The target was the flavin reductase like domain-containing protein from Candidatus Bipolaricaulota.

Target sequence: MTEIAPWKRFDEVQEQVLHGDGAFLVAMDRDGRPNAMTIGWLQLGTVWGRPVCLVLVRPSRYTHGCIEHSGAFTVNVPLGTMAKELAFCGGRSGRDTDKFAELGLRTIPGKKVPLPVLAGCAVAYECRVVAQAKLLPEGIRDAGIRAKYYPRGDFHTLFFGEIAAAWEIAP

Starting nanobody (VHH), numbered sequentially along the chain: EVQLVESGGGLVQPGRSLTLSCAASGSDYSFAIMGWYRQAPGKQRELVAAILRSGAIYADSVKGRFTISRDNAKNSIYLQMNSLRPEDTALYYCARSVDPDAEDQYWGQGTQVTVSS

Predicted starting complex, target first:
């Protein structure tokens, strides 16, 4: 894999989450096993003078505890491929299923965080959690957002991941 | 509140066809990821077909035989099932998710498909 500037493929990455099938969020559980979750919301930007991936994860998700435990995550962007794998990761909990074994996900050891990146993806970000925030119900001013995404609570945690490295990964 | 109503199941002979329908009600249907799942007795629920933003996907066991489609004007999805086999026997569920994380899907009650001689 080849290191790139954090924003080199920004528009392609955002298009994948906006109009494609999303990306893989990977973190390590307490047993040292990687877990993958599909995400459809990814923010890339500058916060505190640092390049940041901002990801939103519901507290009910297995991956939430994994991120809190490891203090790190990777974001892995397929850029128009792996639609079946994305659908499977979105439909299963890592609590109950070894998604890596089921899907045959190939991994490359991370160089900046103790987590893998996915070899089948085109772009990967290795991130250290530098902050988190709880999305508060009273902070959601748009009633349509609250009704659509939070009818039963489970408000997302915002994890701010400083980008320790960004990678292009050859097919 | 989202409600999903499946229909079109039944008892059919191998090699025949069925069309399943799922009508969705509730607000903001246009951004939903919708799909069909099935559960045979004693087995876990498995994905059959889904309409993603990038297009339709299918389980390998049904590819080439089943076709998923969407009619946004009727807030409905359909599953055309051709060349049915006994192993397609299952309770078929329509599911809808408001985001790609499908763990909090809305489910219908299911419609039974039985393929038997």

All structures and changes in binding described here were computed, and none was checked by experiment.

## Mutant 1: S30D

S30D in CDR1 was predicted to be neutral. Ser30 had no stable partner, whereas aspartate formed a salt bridge with target Lys148 and a hydrogen bond to target Tyr149. The cost of desolvating a carboxylate may have cancelled these gains. The starting design remained the parent.

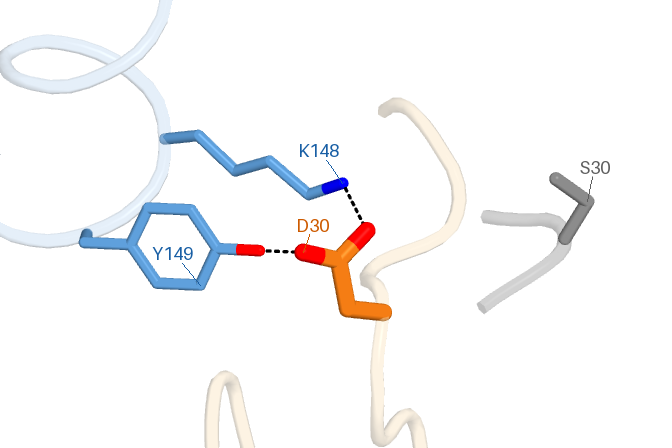
S30D near target Lys148 and Tyr149, with the old binder overlaid on the new pose (old side chain gray, new orange, target residues blue). Each close-up shows one of several predicted models, with close polar atoms joined by dashes; the description keeps to bonds found in a majority of the models.

## Mutant 2: D28N + L52K + P100N + Y106P

Predicted affinity decreased with D28N + L52K + P100N + Y106P, and the set was dropped. In the parent, Asp28 paired with target Lys148, Leu52 lay against target Asp21 and Ala83, Pro100 met target Gly40, and Tyr106 grazed target Pro151. The mutant could not be placed reliably, and with all three CDRs altered, no single substitution could be blamed.

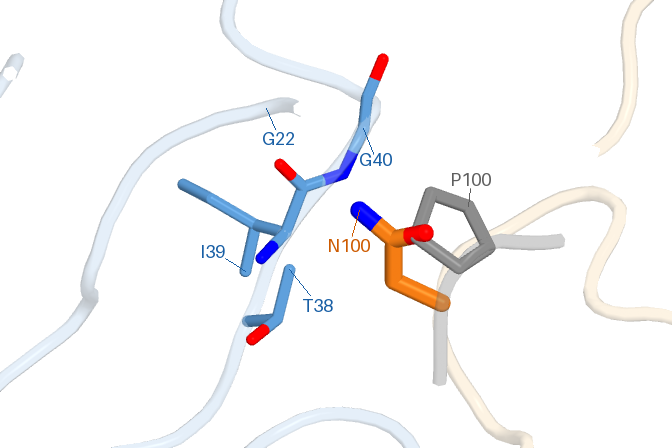
P100N with target Gly22, Thr38, Ile39 and Gly40.

## Mutant 3: I57V

I57V in CDR2 was predicted to improve binding and was carried forward. Both side chains rested on Ala83 and Lys84 in a target helix, so the contacts did not explain the gain. Valine, still nonpolar and branched but one carbon smaller, may have fitted more easily.

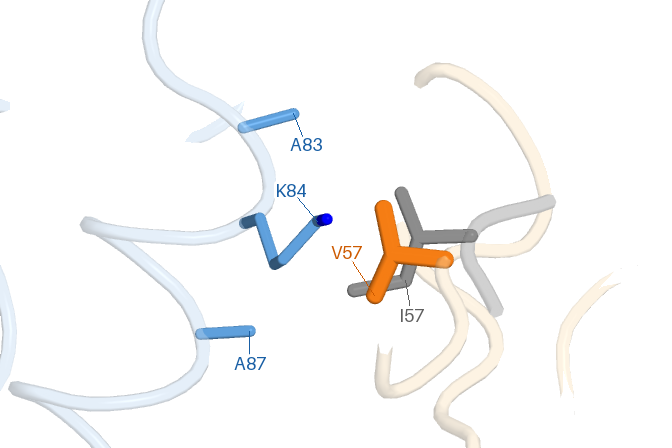
I57V beside target Ala83, Lys84 and Ala87.

## Mutant 4: S54K

The CDR2 substitution S54K was predicted to be harmful and was not kept. Ser54 had made both backbone and side-chain hydrogen bonds to target Asp21, while the mutant had no dependable binding geometry. Although lysine complements aspartate in charge, it was probably too long to reproduce that close arrangement.

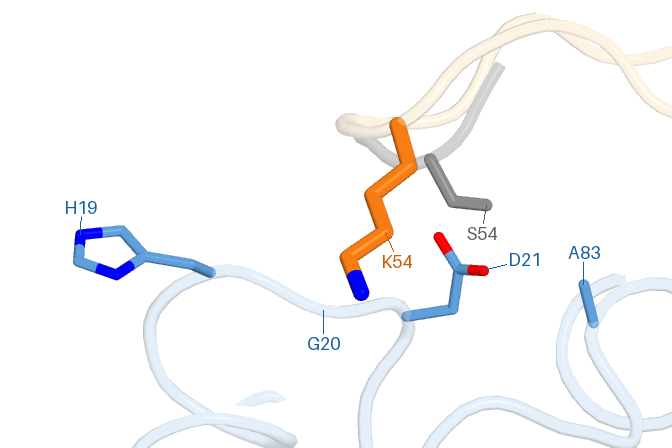
S54K with target His19, Gly20, Asp21 and Ala83.

## Mutant 5: D28E + D99N + P100E + D101R

With D28E + D99N + P100E + D101R, predicted affinity decreased sharply, so the parent stood. Its Asp28 and Asp101 had formed salt bridges with target Lys148 and Arg61, and its Asp99 and Pro100 had touched target Trp41 and Gly40. No trustworthy complex emerged for the mutant. Repulsion between the new arginine and target Arg61 was one plausible cause, but it was not tested alone.

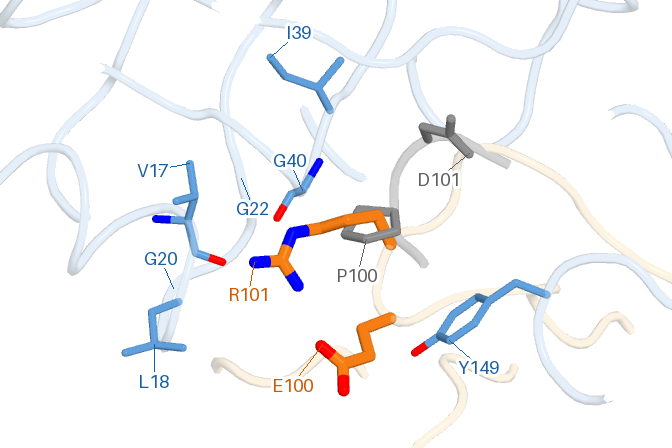
D101R and P100E overlaid on the parent's pose, with target Val17, Leu18, Gly20, Gly22, Ile39, Gly40 and Tyr149.

## Mutant 6: A102L

A102L in CDR3 was predicted to be harmless but offered no advantage, leaving the parent unchanged. Alanine had skimmed target Gly90 and Gly91. Leucine made fuller contact with Gly90, but binder Glu103 lost contact with target Arg92, possibly an even trade.

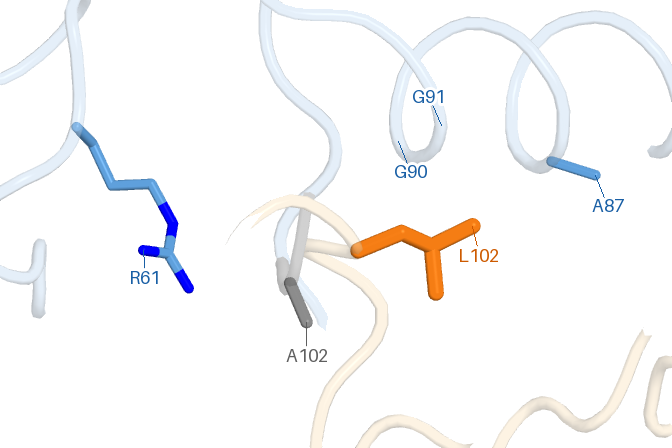
A102L near target Arg61, Ala87, Gly90 and Gly91.

## Mutant 7: V57N

V57N was predicted to be strongly deleterious and was discarded. Valine had covered target Ala83 and Lys84, and the mutant's placement was uncertain. Asparagine is similar in size, which suggested that the problem was a polar amide facing the alanine methyl and the lysine's hydrocarbon stem.

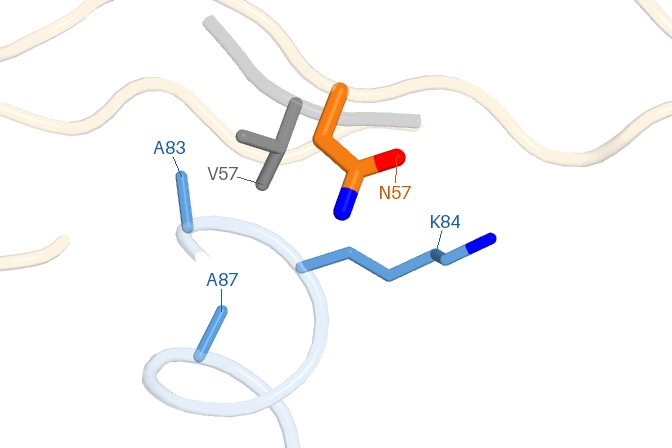
V57N beside target Ala83, Lys84 and Ala87.

## Mutant 8: I33F

Predicted affinity increased greatly with I33F in CDR1, and this mutant became the parent. Ile33 had no persistent target contact, and phenylalanine only brushed target Ala87. Elsewhere, binder Tyr29 and Ser30 engaged target Lys148 as the Asp28 salt bridge disappeared, and binder Ala59 reached target Phe88. CDR3 contacts with target Trp41 and Arg92 were lost. So light a direct contact hardly explained the gain, and the ring may instead have helped seat the surrounding loops.

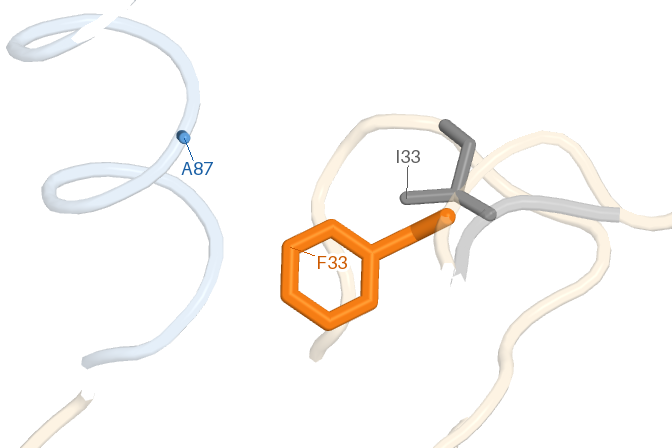
I33F with target Ala87.

## Mutant 9: F33W

The modelled interface deteriorated with F33W, so phenylalanine stayed. Tryptophan made more direct contact, lying against target Leu86 and Ala87. However, binder Tyr29 and Ser30 released target Lys148, and binder Asp99 lost a salt bridge with target Arg61. The larger ring may have displaced the loops at a cost that new contacts elsewhere did not repay.

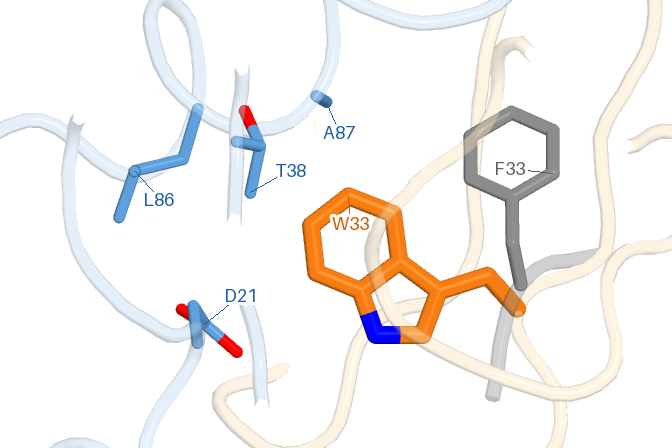
F33W among target Asp21, Thr38, Leu86 and Ala87.

## Mutant 10: D104M

D104M in CDR3 left predicted affinity about the same and was not adopted. Aspartate had bridged target Arg58 and Arg152, whereas methionine found no lasting partner. Either those salt bridges contributed little net energy, or new contacts, such as binder Pro100 against target Trp41, compensated.

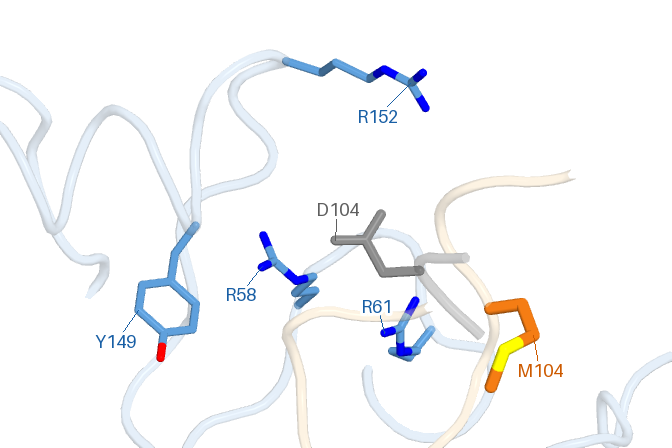
D104M with target Arg58, Arg61, Tyr149 and Arg152.

## Mutant 11: A59I

A59I in CDR2 was predicted to be neutral, and the parent was retained. Alanine and isoleucine both leaned on target Phe88. The site apparently had room for a larger nonpolar group without rewarding it.

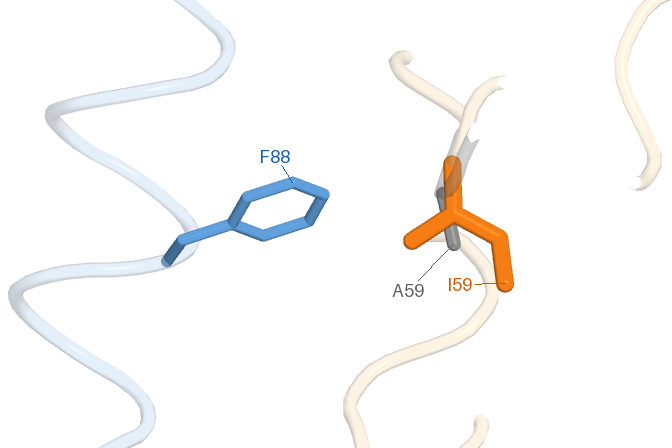
A59I beside target Phe88.

## Mutant 12: S30D + D101S + E103D + Q105L

The combination S30D + D101S + E103D + Q105L was predicted to be beneficial and became the new parent. In CDR3, Asp101 and Glu103 had both paired with target Arg61. Now Ser101 sat lightly near target residues 38 to 40, while the shorter Asp103 bridged both target Arg58 and Arg61, and binder Asp99 lost its salt bridges to them. Less crowding of negative charge may have helped.

Position 30 lost its backbone hydrogen bond to target Lys148, and position 105 exchanged a faint contact with target Gly91 for one with Arg152. Binder Phe33 also settled against target Ala87. The gain could not be assigned to any one substitution.

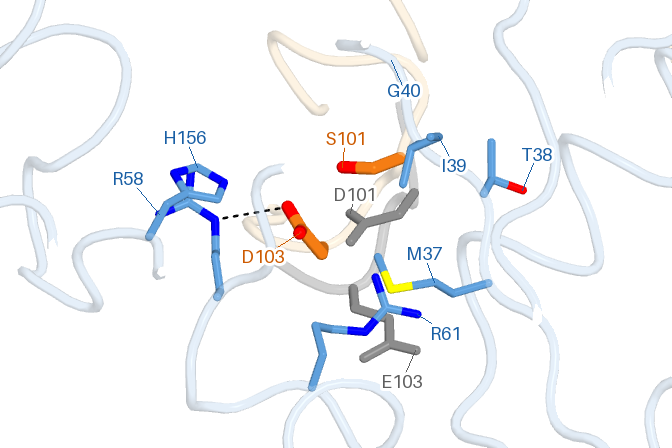
E103D and D101S with target Met37, Thr38, Ile39, Gly40, Arg58, Arg61 and His156.

## Mutant 13: V57I + V98N + S101D + D103E

V57I + V98N + S101D + D103E was predicted to impair binding and was set aside. The binder shifted, Glu103 lacked the salt bridges to target Arg58 and Arg61, and Ile57 touched target Lys84 but not Ala83. Asn98 kept valine's contacts with target Lys148 and Tyr149 and added a hydrogen bond to the Lys148 backbone. Isoleucine had already fared worse than valine at position 57, but its share of this loss was unknown.

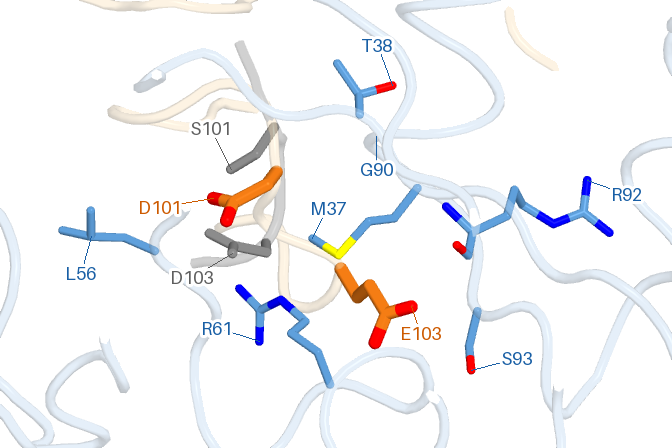
D103E and S101D with target Met37, Thr38, Leu56, Arg61, Gly90, Arg92 and Ser93.

## Mutant 14: V57W

V57W decreased predicted affinity, and valine was kept. Tryptophan contacted target Lys84 and Phe88 in place of Ala83 and Lys84. The binder moved, its Phe33 and Leu47 leaving target Ala87 and its Leu52 leaving target Ala83. The bulky indole probably pried these neighbours off the helix.

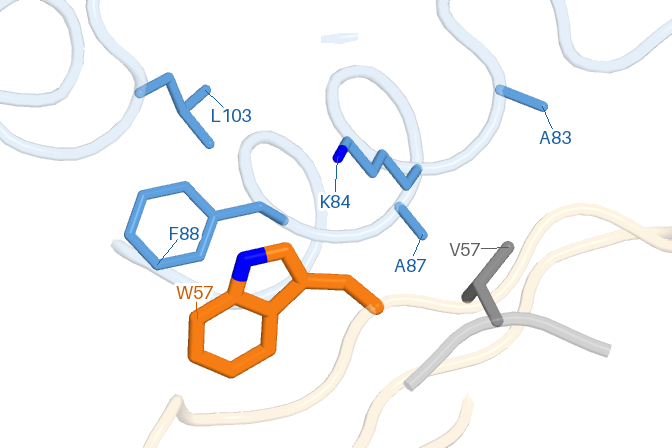
V57W among target Ala83, Lys84, Ala87, Phe88 and Leu103.

## Mutant 15: V98P + P100F + S101D + D103E

The CDR3 set V98P + P100F + S101D + D103E was predicted to be deleterious and went no further. Pro98 preserved the contacts with target Lys148 and Tyr149, and Phe100 kept target Asp21 while exchanging Gly40 for Thr38. Asp101 and Glu103 both paired with target Arg61, with Glu103 reaching target Arg95 instead of Arg58. Crowded acids or an altered loop shape could have been responsible, but the effects were not separated.

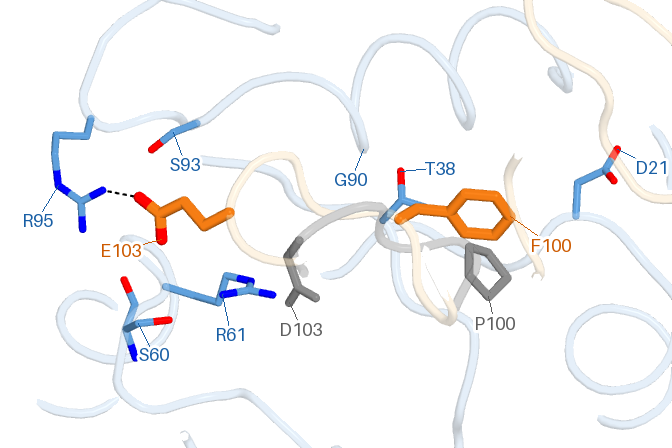
D103E and P100F, with the old binder overlaid on the new pose, near target Asp21, Thr38, Arg61 and Arg95.

## Mutant 16: A59F

Predicted affinity hardly changed with A59F, so alanine remained. The ring kept the contact with target Phe88 and added Lys84, but binder Leu47 lost its hold on Phe88. One nonpolar contact seemed to have replaced another.

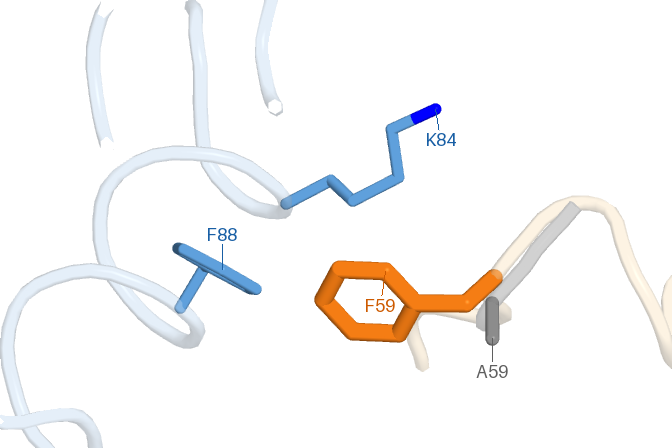
A59F beside target Lys84 and Phe88.

## Mutant 17: L105F

L105F in CDR3 was predicted to be harmful and was rejected. Leucine had only grazed target Arg152, whereas phenylalanine lay against target Gly91. Binder Leu47 and Ala59 both lost target Phe88, and binder Asp104 lost its salt bridge with target Arg152. Accommodating the ring may have disturbed the wider interface.

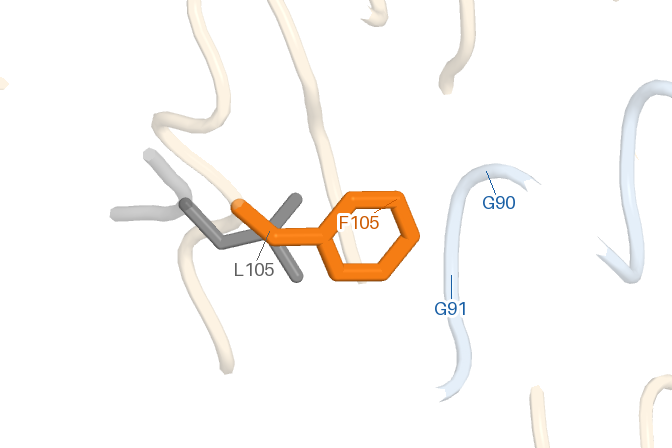
L105F with target Gly90 and Gly91.

## The best design and what the predictions favored

Mutant 12 was the best design overall, differing from the start by S30D + I33F + I57V + D101S + E103D + Q105L. It was predicted to bind far better than the start, and its interface was modelled with confidence.

Final sequence: EVQLVESGGGLVQPGRSLTLSCAASGSDYDFAFMGWYRQAPGKQRELVAAILRSGAVYADSVKGRFTISRDNAKNSIYLQMNSLRPEDTALYYCARSVDPSADDLYWGQGTQVTVSS

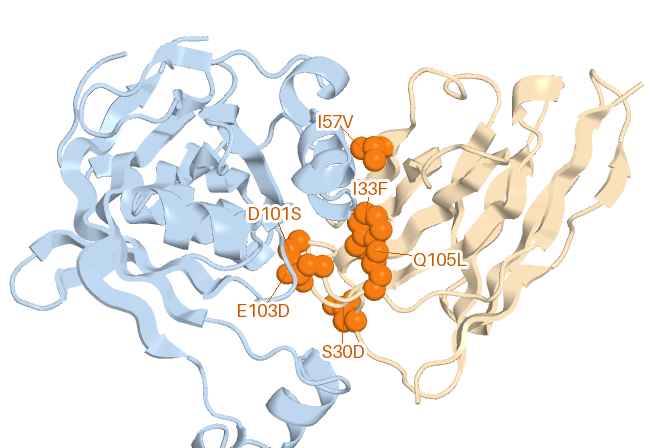
The final complex, with the target pale blue, the binder pale orange and side chains that differ from the start as orange spheres.

The predictions favored a closely fitted nonpolar surface over target Ala83, Lys84, Ala87 and Phe88. Binder Phe33, Leu47, Leu52, Val57 and Ala59 supplied it, and binder Asp60 paired with the lysine. The clearest preferences were phenylalanine at position 33 and valine at 57, while position 59 tolerated larger nonpolar groups without benefit.

Around target Asp21, the models favored the small, hydrogen-bonding Ser54 over lysine, with binder Arg53 and Pro100 alongside. Binder Tyr29 and Val98 covered target Lys148, and binder Asp99 hydrogen-bonded to target Trp41. The target's basic patch of Arg58, Arg61 and Arg152 was met by binder Asp103 and Asp104. Support for Asp103 with an uncharged Ser101 came only from combined substitutions, and Asp104 was replaceable in an earlier parent.

The predictions argued against tryptophan at binder position 33 or 57, asparagine at 57, lysine at 54 and phenylalanine at 105. Every set that replaced Pro100 also fared worse, though that change was never isolated. Overall, they favored side chains sized to preserve their neighbours' contacts over larger ones that added contacts of their own.